Student: What surface of the target does this binder cover?

Tutor: A largely helical face of an ANTAR domain-containing protein from Streptomyces, with hydrophobic side chains flanked by charged ones. The minibinder has 91 residues. Nothing here is made or measured; structures and binding effects are all predictions.

Student: The target is: MAMSDVDVLDAKRLTVHLKVLCGVASLLEVVTDLDTVEWLLQLAKRNAELAAFHARRVLVHLDDQGEEET

The starting binder is: MKSPKEVIREVVKELPEDIAEHFEEFIAALEEEEDSEIVEELKIIILIGLLKFYQKSSNDEDKRVIKRAISRLYSALSPEGKEKVEKFFSQ

Folding the sequences together gives this model.
């Protein structure tokens, strides 16, 4: 079974958002300024939400391959 | 003319190792990303991180290196990216 071009794009976006999240976590280890910590946490939340979105799209495509309703 | 990704790699490569390590995952994300909007956003994140390292550093040599990196990265931002950074620090 081959992945579609859409599945590949979603997998790439998922990976990008996870790497950004890891980078944000690394910055949070050393940043102590409250305004910047808040900004980094919002950035982490946004990237986690986008990662979940792209992961869900991949899972929906896999589930659709297994069953269709008409 | 150097691509935005090449500028970012050069900037991070010149940083002290203990500072540069905090940007490694952002560099890895850039290598896999083709969307110019996301690349611009990553430049902004790295720039803000560098500004905080500049404020935190007590070493004059590190400050000089970080300041140069900030200047190069800011110059590589699009007009829209520059506006976003200026709004972030003007509020």

What happens with tryptophan in place of the binder's Phe26 and leucine in place of Lys52?

Tutor: Phe26 lies against the target's Val20, Gly23, Val24 and Leu27, while Lys52 forms a salt bridge with its Asp33 and a hydrogen bond with Thr36. Computed binding goes far down, with no reliable placement. Tryptophan may be too bulky, and leucine cannot make those polar bonds.

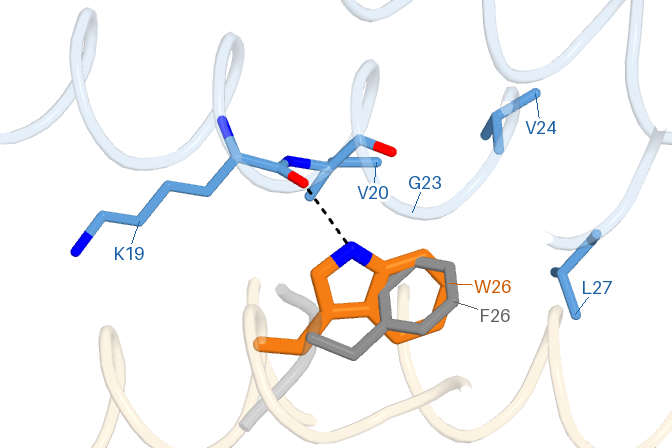
Tryptophan replaces Phe26 near Gly23 and Leu27, with the old side chain gray, the new orange and target residues blue. The close-ups each come from a single predicted structure, whose polar contacts are dashed; some don't hold up in repeat predictions, and the text doesn't count them.

Student: Asparagine in place of His22, with tyrosine in place of Phe26?

Tutor: His22, on the same helix as Phe26, hydrogen-bonds to the target's Ser26. This mutant ranks far lower, its position uncertain. Asparagine may fall short, or tyrosine may bury a hydroxyl.

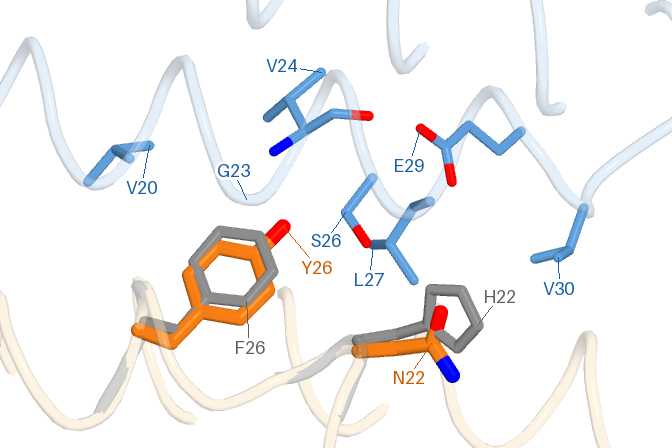
Asn22 and Tyr26, overlaid on the earlier pose, near target Ser26 and Leu27.

Student: Tyrosine in place of Phe26, leucine in place of Ile38 and methionine in place of Lys52?

Tutor: Besides the contacts described, Ile38 touches the target's Arg13. The predicted effect is strongly negative, without a dependable pose. Both tyrosine mutants fare badly, but neither isolates it.

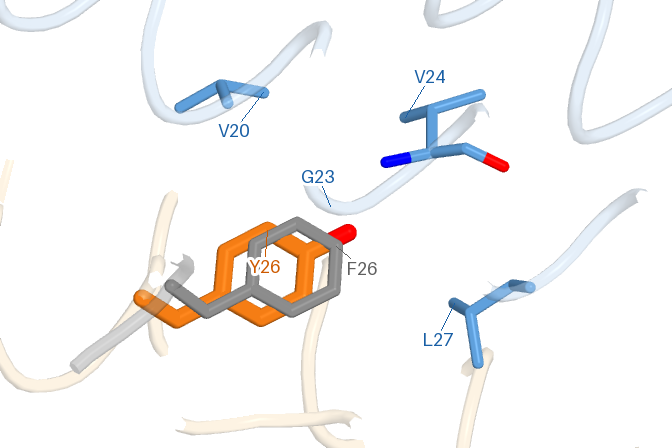
Tyrosine replaces Phe26 near target Val20 and Leu27.

Student: Aspartate in place of His22 and alanine in place of Glu25?

Tutor: These second-helix residues meet the target's Ser26 and Cys22, respectively. The mutant comes out far behind in the prediction and finds no convincing fit. Shortening both may remove too much contact.

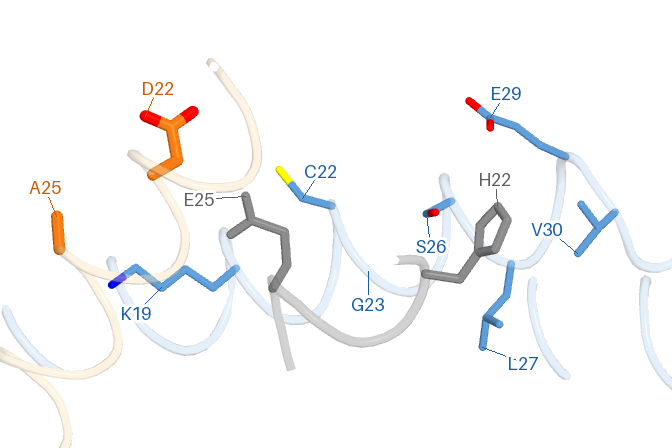
Asp22 and Ala25, overlaid on the earlier pose, near target Ser26 and Cys22.

Student: Proline in place of Glu25?

Tutor: Glu25 touches just Cys22 of the target. Computed binding goes up, making this the running best. Proline contacts both Cys22 and Gly23; its compact, nonpolar ring probably fits close against the target helix.

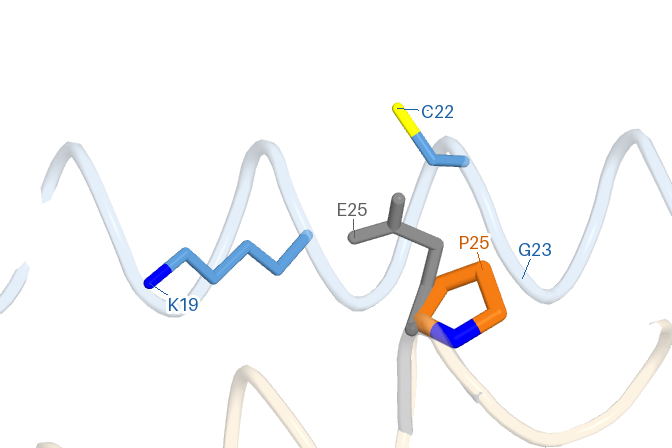
Proline replaces Glu25 near target Cys22 and Gly23.

Student: Tyrosine in place of Gly49 and asparagine in place of Phe88?

Tutor: Gly49, in the third helix, grazes the target's Leu27; Phe88, in the fifth, meets Thr36 and Trp39. A much weaker binder is expected, with no trustworthy pose. Tyrosine may crowd the interface, while asparagine gives up an aromatic contact.

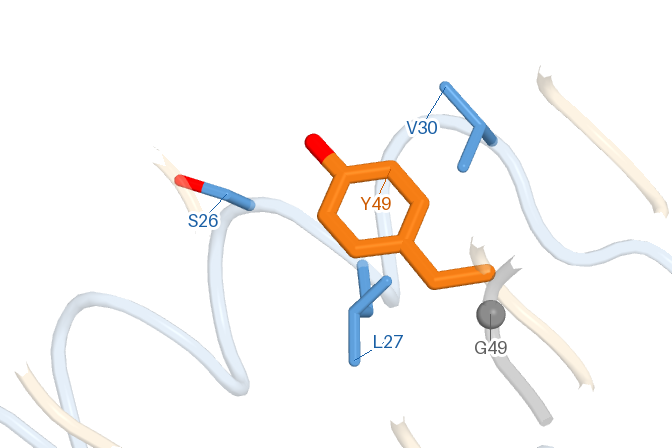
Tyrosine replaces Gly49 near target Leu27 and Val30.

Student: Aspartate in place of Glu33 and valine in place of Glu41?

Tutor: Glu33, in a loop, touches the target's Val16, and Glu41 pairs with its Arg46. The mutant ranks lower. Aspartate keeps Val16 and bridges to Arg13, but valine makes no lasting contact, so losing the Arg46 pairing may outweigh that gain.

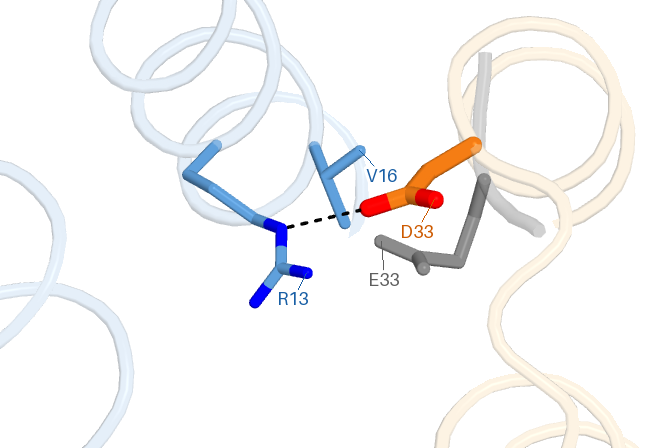
Aspartate replaces Glu33 near target Arg13 and Val16.

Student: Leucine in place of Phe26?

Tutor: The ring spans the target's hydrophobic patch from Val20 to Leu27. The predicted effect is negative. Leucine retains Val20 and Gly23 but misses Val24 and Leu27, apparently filling the patch less well in this design.

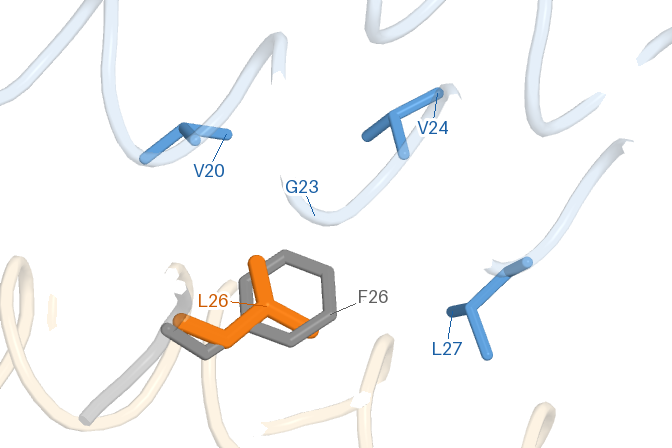
Leucine replaces Phe26 near target Val20, Gly23, Val24 and Leu27.

Student: Glutamate in place of Phe26 and tryptophan in place of Glu32?

Tutor: Phe26 covers that patch; Glu32 touches the target's Thr15 and forms a salt bridge with Lys19. Computed binding goes down sharply, leaving the placement unclear. Burying a charge and removing a salt bridge could each be costly.

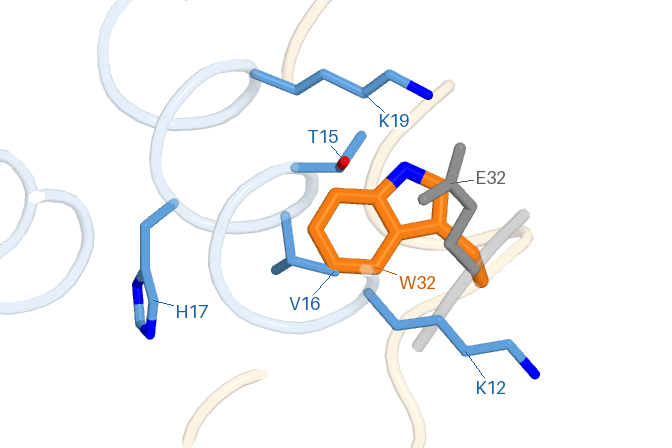
Trp32, overlaid on the earlier pose, near target Thr15 and Lys19.

Student: Serine in place of Ala28 and histidine in place of Ile38?

Tutor: Ala28 rests against the target's Lys19, while Ile38 now has no consistent partner. This pair comes out ahead in the prediction and becomes the running best. Serine hydrogen-bonds to Lys19 and histidine to Arg13, and either bond could help. The binder's Ala29 also reaches Lys19, though Glu33 leaves Val16.

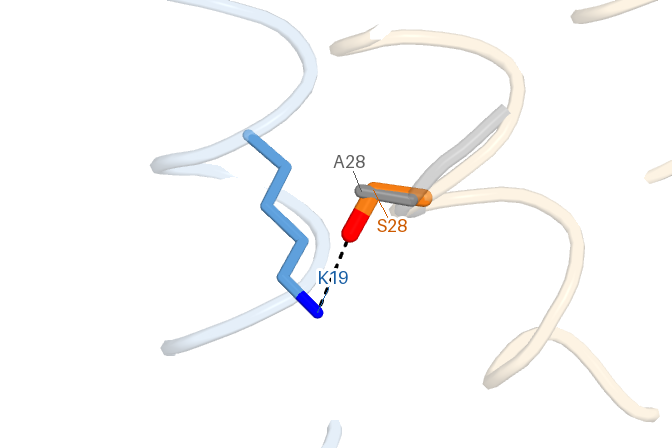
Serine replaces Ala28 beside target Lys19.

Student: Threonine in place of Glu33, valine in place of Ile48 and arginine in place of Lys52?

Tutor: Glu33 currently pairs with the target's Arg13, Ile48 touches Trp39, and Lys52 engages Val31, Asp33 and Thr36. A stronger binder is expected, and all three carry forward. Threonine loses the bridge and only brushes Val16; valine keeps Trp39. Arginine preserves lysine's bonds and lies closer against Asp33, perhaps thanks to its broad charged tip. The binder's His22 also gains Val30, and Ile44 gains Trp39, so credit is hard to assign.

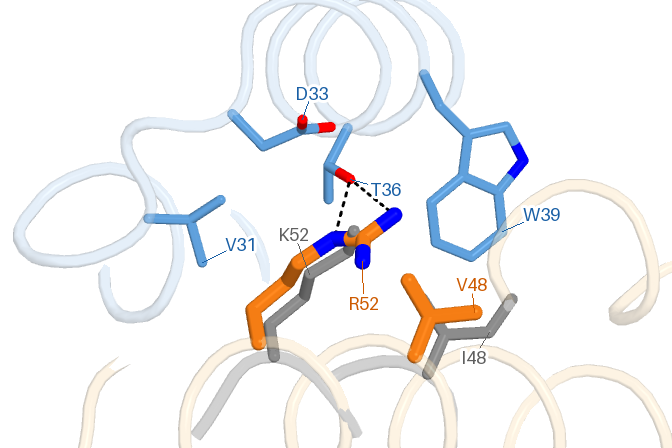
Arg52 and Val48 near target Asp33, Thr36 and Trp39.

Student: Lysine in place of Leu42?

Tutor: Leu42, in the third helix, lightly touches the target's Val20. The mutant ranks lower. Lysine only skims Val16 and Val20, and the binder's His22 loses Val30. A charge probably sits poorly beside these valines.

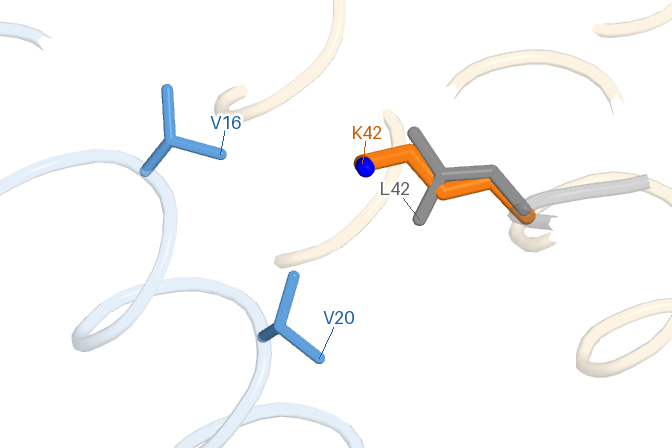
Lysine replaces Leu42 near target Val16 and Val20.

Student: Valine in place of His38 and isoleucine in place of Leu42?

Tutor: Both now make only glancing contact, His38 with the target's Val16 and Val20, Leu42 with Val20. The predicted effect is positive, giving a new running best. Val38 just grazes Val16, but Ile42 settles against Val20. Elsewhere, the binder's Thr33 gains Val16 and Phe53 gains Leu27, suggesting a snugger hydrophobic fit.

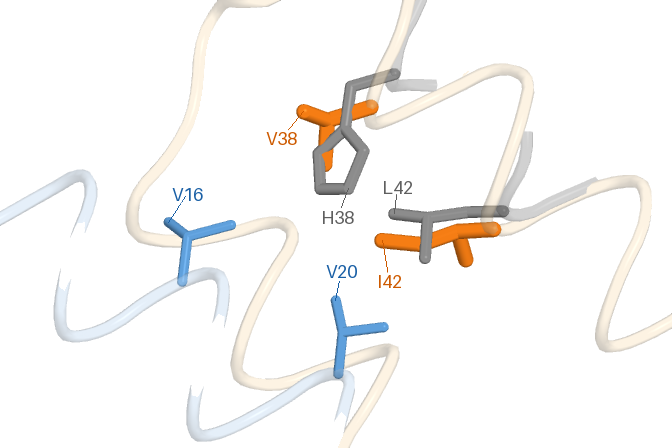
Val38 and Ile42 near target Val16 and Val20.

Student: Histidine in place of Pro25, leucine in place of Phe26 and aspartate in place of Glu32?

Tutor: Pro25 meets the target's Cys22 and Gly23, Phe26 the hydrophobic patch, and Glu32 Lys19. Computed binding is about unchanged, so the running best stays. Aspartate keeps the salt bridge, but histidine loses Gly23 and leucine loses Val24 and Leu27. The binder's His22 drops its Ser26 bond, while Phe88 gains Thr36, perhaps compensating somewhat.

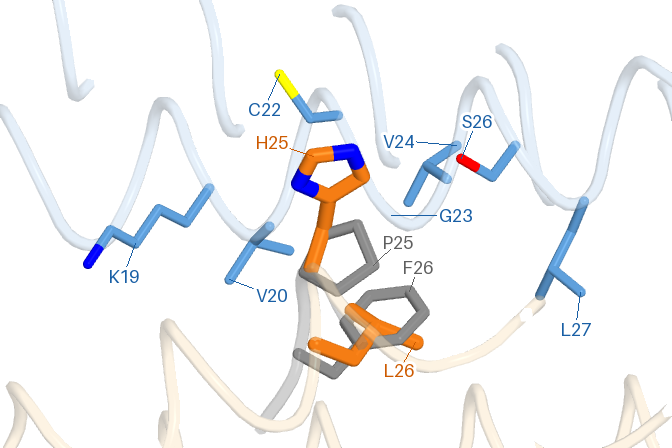
His25 and Leu26 near target Cys22, Gly23 and Val20.

Student: Just histidine in place of Pro25 and aspartate in place of Glu32?

Tutor: The old contacts are again Cys22 and Gly23, and Lys19. This mutant ranks about level and is not kept. Those contacts all survive, suggesting either acid can serve Lys19, though His22 again loses its bond.

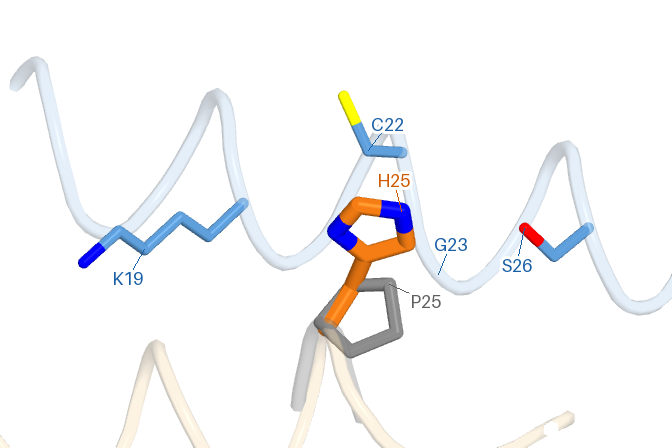
Histidine replaces Pro25 near target Cys22 and Gly23.

Student: Histidine in place of Pro25 with leucine in place of Ile44?

Tutor: Pro25 sits as before, and Ile44 leans on the target's Trp39. The predicted effect is roughly neutral, leaving the running best in place. Both replacements keep their partners, which may explain the tie, although the binder's His22 loses its Ser26 bond and Arg52 leaves Val31.

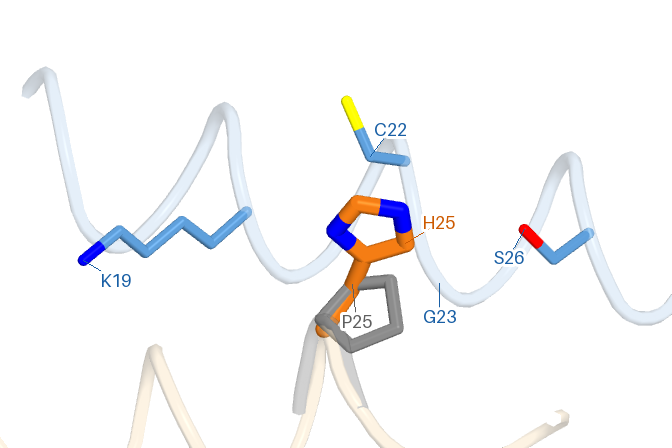
His25 replaces proline beside target Cys22 and Gly23.

Student: Histidine in place of Pro25 with leucine in place of Phe26?

Tutor: Together the old residues cover the target helix from Val20 to Leu27. The mutant comes out about even in the prediction and is not adopted. Histidine touches only Cys22, leucine only Val20 and Gly23, and His22's bond is lost. The contacts don't explain why leucine is tolerated here but costly earlier.

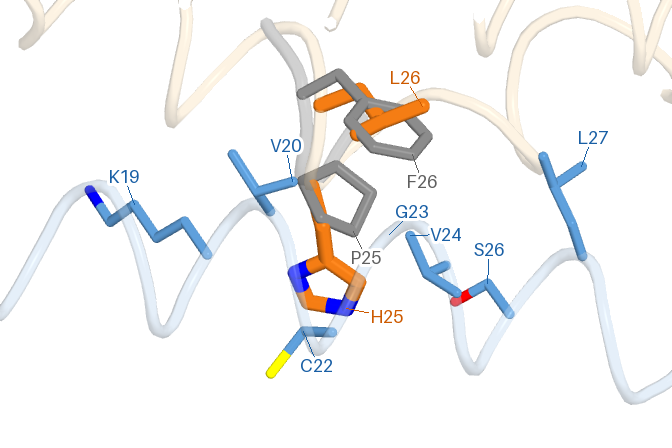
Leu26 and His25 near target Val20, Cys22 and Gly23.

Student: Which design is best overall?

Tutor: The one carrying Pro25, Ser28, Thr33, Val38, Ile42, Val48 and Arg52. It ranks far higher than the start, with a confidently modelled interface: MKSPKEVIREVVKELPEDIAEHFEPFISALEETEDSEVVEEIKIIILVGLLRFYQKSSNDEDKRVIKRAISRLYSALSPEGKEKVEKFFSQ

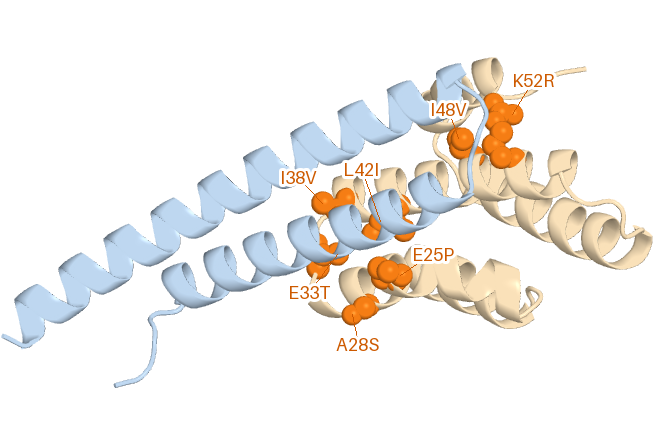
The final complex, with target pale blue, binder pale orange and changed side chains as orange spheres.

Student: What does this target want from a binder?

Tutor: The predictions favor hydrophobic cover for its patch from Val20 to Leu27, supplied by the binder's Phe23, Phe26, Ile42 and Phe53, with proline or histidine at 25. Target Trp39 takes nonpolar partners at binder positions 44, 45, 48 and 88. Around the edges, they favor serine at 28 and an acid at 32 for target Lys19, and arginine at 52 for Asp33 and Thr36.

They disfavor lysine at binder position 42 and, in one setting, leucine at 26. Larger or charged residues at 26, bulk at 49, uncharged residues at 52 and replacements for His22 also look risky, though these appear only alongside other mutations.